User: My target is an ASCH domain-containing protein, and I have a 65-residue minibinder to work from.

Target sequence: MSKAVLLSIRPNWCKMIWAGMKEVEVRKTRPTLETPFKAYIYCTGHDGWVMKSPKAGVQKMDSRVIGEFTCDKIDKLVHVGMMGSIEPPKLQIVTPDLWYKPADELLQAACLTEAEAEKYLKGGDGYGWHISDLRIYDRPRKLQELTGLRNTRFGMEPVEITRPPQSWGYVREL

Starting binder: MLGRERLSLATVRRIYAAADAHLRRNGQSLDGLRFDITDDSSDAEKRELVDRIFAAVEAARRAQQ

Folding the sequences together gives this model.
């Protein structure tokens, strides 16, 4: 049984991922899974978004698991201040060798401005989950087609999903 | 969170800016797409513009294949 992640993402961000515009998803936390790992996209809400599938006709996309991707890398984001400066700390990527580099290209891939990222992170750490091998389903799946996983004293055990995660949760790989 | 989320002009501007930046990295742009809504525009008008933005991105992607 392989572990995967289910991400809840709002419709306009889902459209940006679908269009190839958004290649990074920024979250406040990350799973303990090593990259690469599988992630499923749950499109939230009731915006009335539909997509015409060549194989399946018109399909409802909102309130559905619309696709999957491989998360092949996660960048850690931290706020770094300049010595002697009155400027607020700036968001930067922590490299594996514990150096800092600018986050502007990562935020562009996430379709976020610095202001939007700061509004979301509020001075805390962040994680840029990289999206690769994206697959959007011809028939979006209902949430209940996935099986959740919860940590117990006997390891990860299956649990029924009755509502989408607030941010993300562990699921069984399909 | 049952009902449809209403679109603000600010949200549509963010989508437009993100799409335009994405296209410009590949030598393209949204210069030919009019941003013709205001805060007084209806929700349907705002959604129609968002649909046009994503259609332009998809068209640009196909042209590069």

What is the site like?

Reply: It is largely helical. Target residues W13, M16, W18 and A19, with M21 in the adjoining loop, offer a hydrophobic surface. The site also includes the target's C111 to T113 loop, the positive R10 and K15, and the negative D47 and E116. Every structure and binding effect discussed here is a computational prediction, not a measurement.

User: Should I expect R47Y in the binder to boost binding?

Reply: No, expect essentially no change. The starting binder has no reliable placement on the target, so there are no old contacts to compare. The new tyrosine, in helix 2, only grazes target D47. The starting design remains the parent sequence, meaning the best so far and the one on which variants are built.

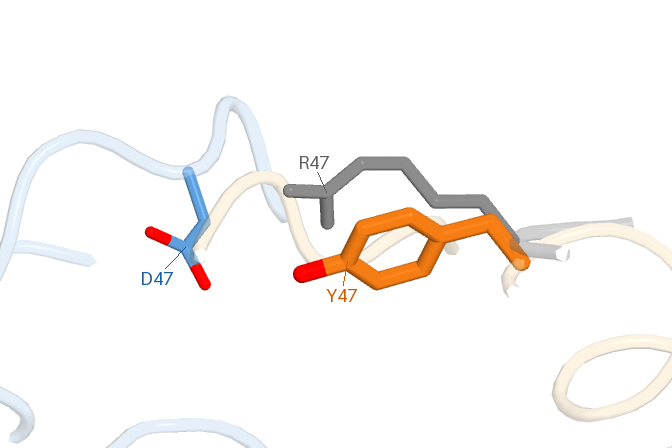
Binder replacement R47Y is shown near target D47, with the old side chain in gray, the new one in orange and target residues in blue. Each close-up shows one of several predicted models, with close polar atoms joined by dashes; a bond that most other predictions lack is treated as absent in the text.

User: Evaluate the effect of R4Q on the binder's affinity for the target.

Reply: No discernible effect is predicted. Glutamine removes a positive charge from this binder loop position, and the binder's placement is uncertain with either residue. The parent sequence stays.

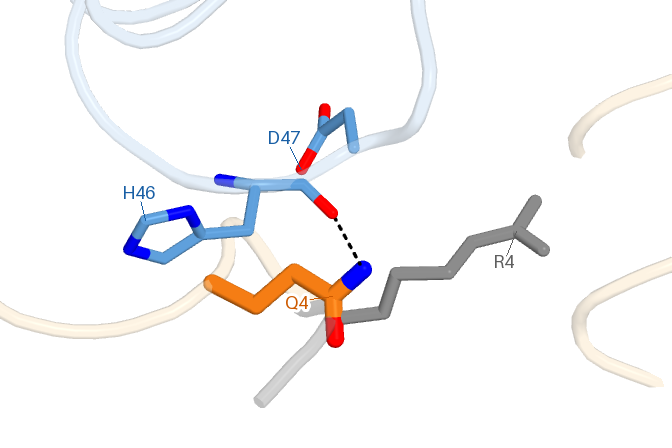
Binder replacement R4Q is shown with target H46 and D47.

User: Is the effect of E5Q on affinity positive, negative, or null?

Reply: Null, by prediction. This loop replacement trades an acid for a neutral amide of similar size. The glutamine brushes target R10 and D47, apparently too lightly to improve on the unsettled parent sequence, so it is not kept.

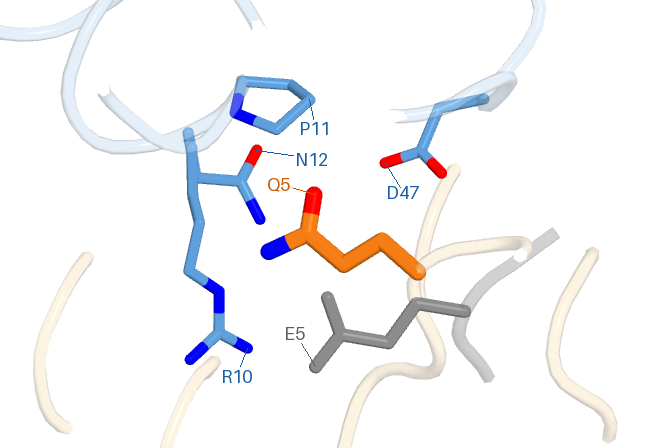
Binder replacement E5Q is shown with target R10, P11, N12 and D47.

User: I'm worried E45D might wreck binding. Should I be?

Reply: No, it is predicted to enhance it. Aspartate keeps the negative charge at this helix 2 position on a shorter side chain. The binder now has a defined placement, yet D45 makes no lasting contact with the target, so its contacts don't explain the gain. E45D enters the parent sequence.

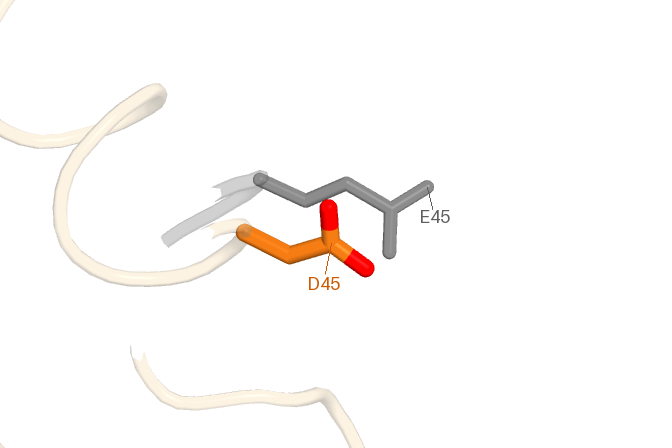
Binder replacement E45D is shown with no target residue close enough to draw.

User: Should I expect E58R to boost binding?

Reply: Yes, a boost is predicted. The helix 2 glutamate only skims target W18, whereas arginine lies against target W18 and A19 and hydrogen-bonds to the W18 backbone. A long side chain ending in hydrogen-bond donors plausibly suits this patch, since it can both cover nonpolar surface and reach a carbonyl.

Elsewhere, binder F54 gains contact with target W18, and binder R25 with target Q108. On the other hand, binder R14 leaves target W13, binder A18 leaves target C111, and binder R47 nears the like-charged target K15. E58R is carried forward.

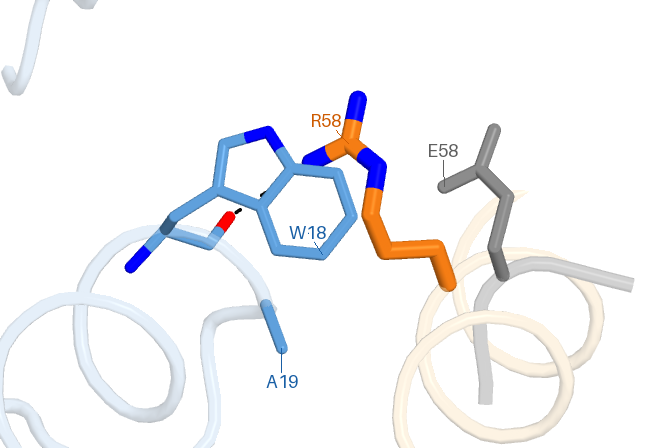
Binder replacement E58R is shown with target W18 and A19.

User: Evaluate the effect of R61K on affinity.

Reply: Computed affinity stays about the same. In helix 2, arginine rests against target G20, while lysine only brushes target A19 and G20. Binder F54 also loses its packing against target W18 and A19, with no evident cost. Another long, positive side chain seems acceptable here, but the parent sequence keeps R61.

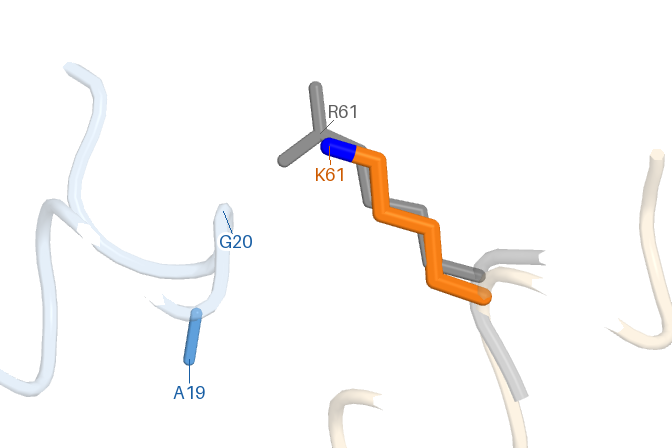
Binder replacement R61K is shown with target A19 and G20.

User: Is the effect of A17R positive, negative, or null?

Reply: Positive for predicted affinity. The helix 1 alanine has no consistent contact with the target. Arginine reaches target T113 and forms a salt bridge with target E116, so its length and charge probably account for the gain. Binder R14 and A18 also regain their packing against target W13 and C111, respectively, although R14 gives up a hydrogen bond to the C111 backbone. A17R joins the parent sequence.

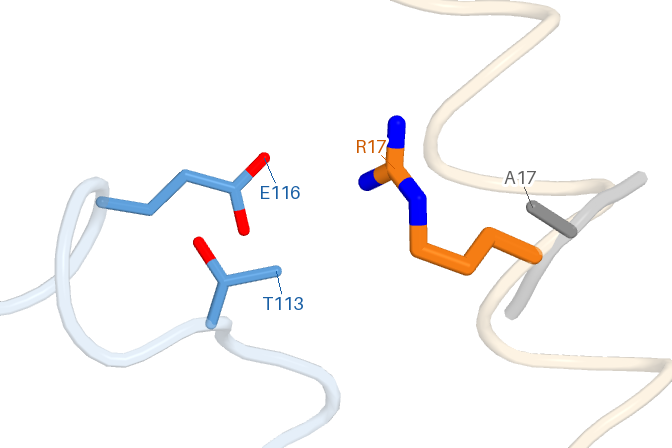
Binder replacement A17R is shown with target T113 and E116.

User: I'm worried R14Y might wreck binding. Should I be?

Reply: Yes, binding is predicted to worsen. In helix 1, R14 sits against target W13 and E116 and forms a salt bridge with the latter. Tyrosine contacts target M16 and E116 and hydrogen-bonds to E116 and the backbone of target C111 and L112. Binder V57 and R61 also gain contact with target A19 and G20, respectively.

However, both binder salt bridges to E116, from R14 and R17, disappear, as does binder A18's contact with C111. The charge pairing seems to be worth more than the added hydrogen bonds. R14 stays.

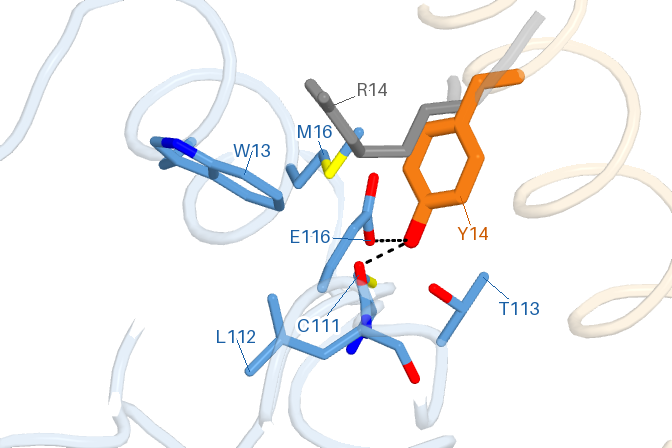
Binder replacement R14Y is shown with target W13, M16, C111, L112, T113 and E116.

User: Should I expect H22Q to boost binding?

Reply: No, expect a steep decline. The helix 1 histidine leans on target M21, and with glutamine the binder can no longer be placed reliably. The ring may give methionine a flat packing surface that a flexible amide cannot match. H22 is retained.

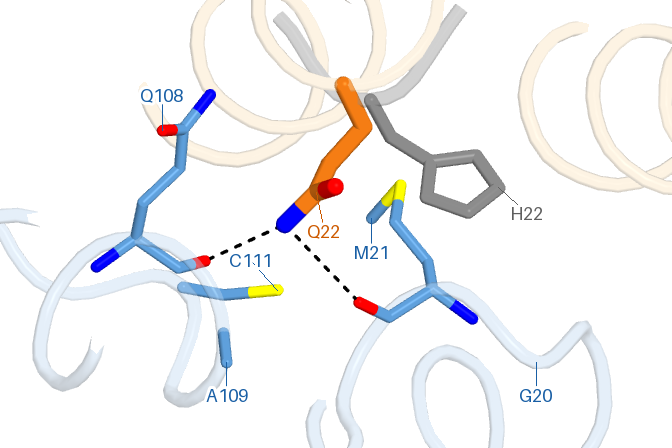
Binder replacement H22Q is shown with target G20, M21, Q108, A109 and C111.

User: Evaluate the effect of R61F on affinity.

Reply: Predicted affinity decreases sharply. In the current parent sequence, R61 hydrogen-bonds to the backbone of target A19. Phenylalanine's side chain cannot do that, and the variant has no settled position on the target. Since lysine is tolerated in an earlier parent sequence, this spot may need a flexible, positive side chain. The variant is dropped.

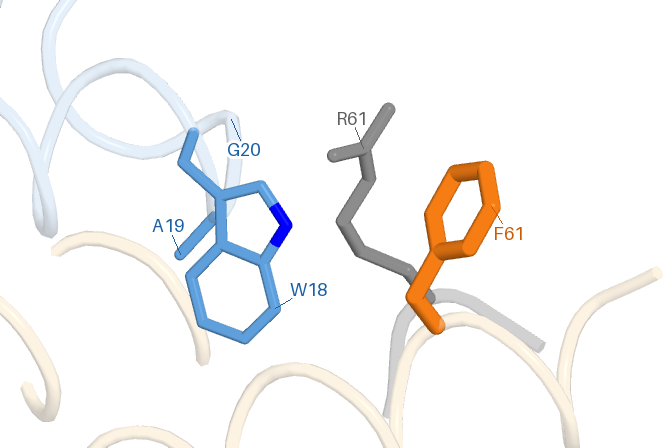
Binder replacement R61F is shown with target W18, A19 and G20.

User: Is the effect of R17I positive, negative, or null?

Reply: Strongly negative, by prediction. Arginine's contact with target T113 and salt bridge to target E116 both vanish, and isoleucine finds no stable partner, presumably because it is short and uncharged. Binder R61 gains a hydrogen bond to the backbone of target G20, which does not compensate. R17 stays.

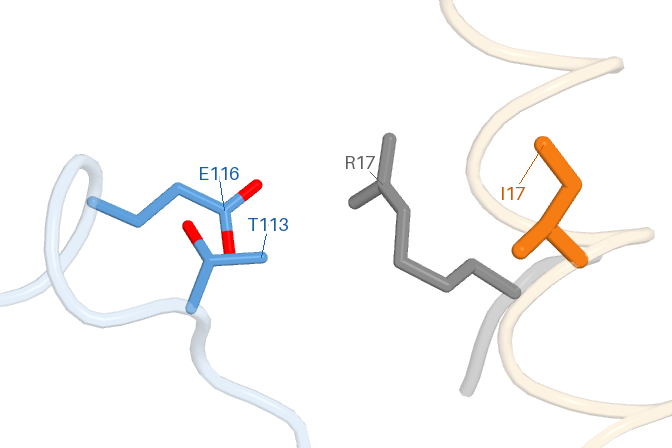
Binder replacement R17I is shown with target T113 and E116.

User: I'm worried R4E might wreck binding. Should I be?

Reply: Yes, weaker binding is predicted. Binder R4 now lies against target D47 and hydrogen-bonds to its backbone, while glutamate holds no contact, perhaps because the two acids repel. R4Q's lack of effect comes from a parent sequence with no defined placement, where there may be no such contact to lose. R4 is kept.

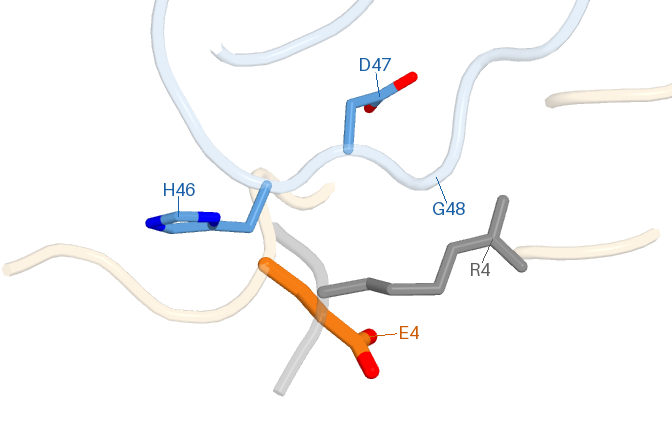
Binder replacement R4E is shown with target H46, D47 and G48.

User: Should I expect A18N to boost binding?

Reply: Yes, the prediction is a boost. The helix 1 alanine already touches target C111. Asparagine preserves that packing and adds a hydrogen bond to the C111 backbone, the likely source of the gain. A small amide is well suited to pairing with exposed loop backbone. A18N goes into the parent sequence.

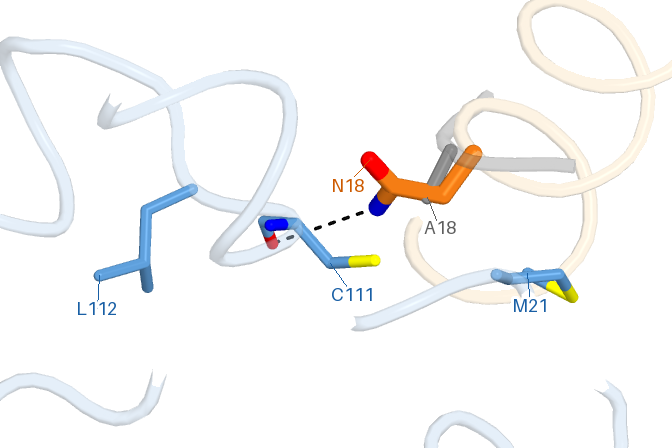
Binder replacement A18N is shown with target M21, C111 and L112.

User: Evaluate the effect of R14W on affinity.

Reply: Modelled affinity falls a long way. R14 now contacts target W13 and M16 as well as pairing with target E116. Tryptophan keeps the first two contacts but offers E116 only a hydrogen bond. Its bulk also seems to disturb its neighbours: binder I15 loses target M16, and binder N18 shifts to M16, abandoning its packing and hydrogen bond at target C111. New contacts between binder R61 and target G20 don't make up for this, and the parent sequence stands.

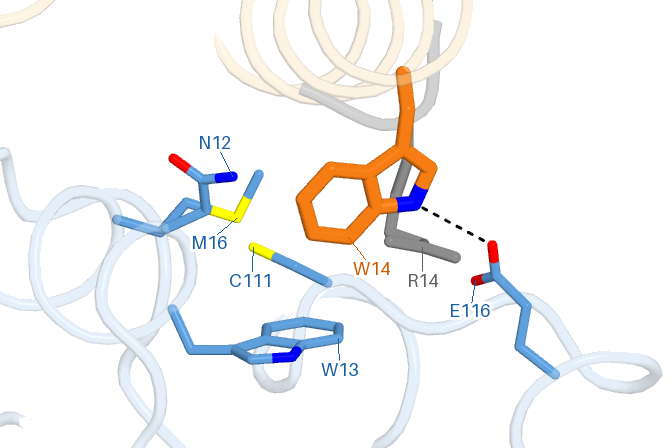
Binder replacement R14W is shown with target N12, W13, M16, C111 and E116.

User: Is the effect of V50L positive, negative, or null?

Reply: Negative, with a large predicted loss. The helix 2 valine only grazes target N12, yet with leucine the binder loses its defined placement. So light a contact doesn't explain the result, though the larger side chain might fit poorly. V50 stays.

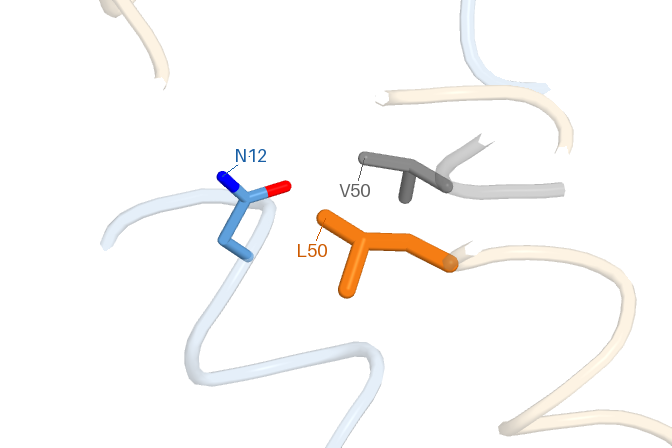
Binder replacement V50L is shown with target N12.

User: I'm worried R14V might wreck binding. Should I be?

Reply: Yes, binding is predicted to be much worse. Valine still meets target W13 but loses arginine's contacts with target M16 and E116. Tyrosine, tryptophan and valine all forfeit the salt bridge, which suggests that this position needs positive charge as well as packing. R14 remains.

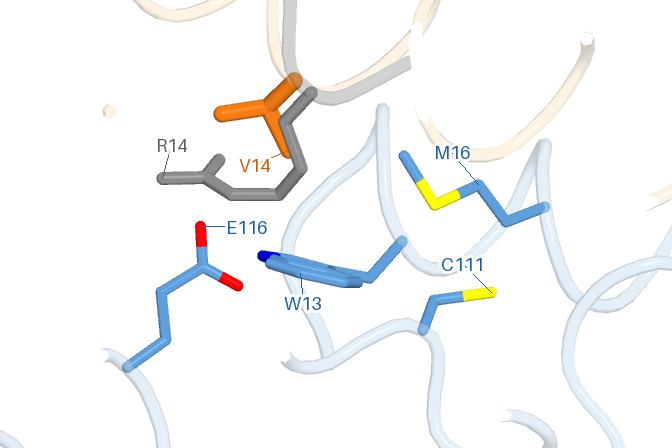
Binder replacement R14V is shown with target W13, M16, C111 and E116.

User: Should I expect A55E to boost binding?

Reply: No, expect a large decline. The helix 2 alanine has no persistent target contact, and glutamate just reaches target W18. A charge beside that hydrophobic surface may be unfavorable, but the contacts leave the size of the loss unexplained. A55 is kept.

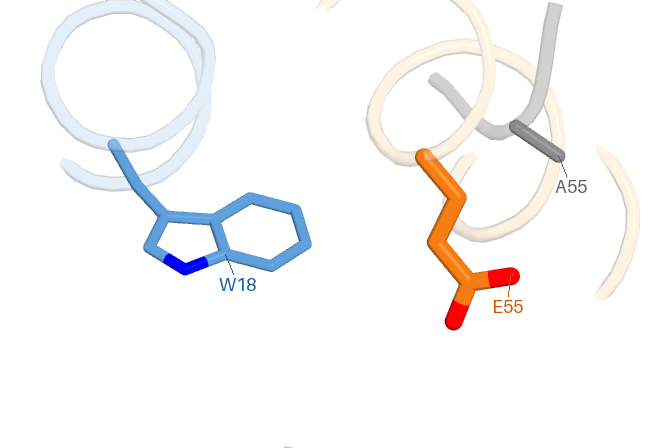
Binder replacement A55E is shown with target W18.

User: Which design is best overall, and what does this target want from a binder?

Reply: The best carries A17R/A18N/E45D/E58R. It is predicted to bind far better than the start, and its interface is modelled with confidence.

Final binder: MLGRERLSLATVRRIYRNADAHLRRNGQSLDGLRFDITDDSSDADKRELVDRIFAAVRAARRAQQ

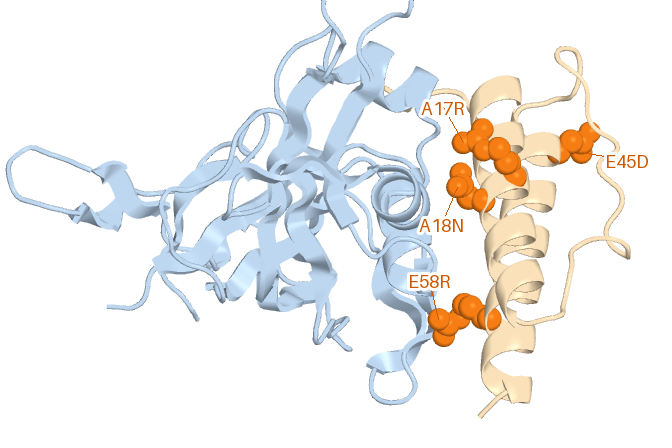
The whole final complex is shown with the target in pale blue, the binder in pale orange and the side chains that differ from the start as orange spheres.

In binder helix 1, the predictions favor arginines at 14 and 17 to pair with target E116, a small amide at 18 to bond with the target C111 backbone, and histidine at 22 against target M21. Binder T11, I15 and A19 add packing across target N12, M16 and M21, though no variant tests them.

In helix 2, they favor arginine at 58 against target W18, a long positive side chain at 61 and, for unclear reasons, aspartate at 45. Binder F54, also untested, spans target K15, M16, W18, A19 and M21, with binder V57 joining it on M21. Binder E5 and R47 form salt bridges with target R10 and D47, respectively, although R47 also sits near the positive target K15.

The predictions argue against uncharged replacements for the arginines at binder positions 14 and 17, glutamine at 22, phenylalanine at 61 and glutamate at 4. They also disfavor leucine at 50 and glutamate at 55, even though the original valine and alanine make little or no contact with the target.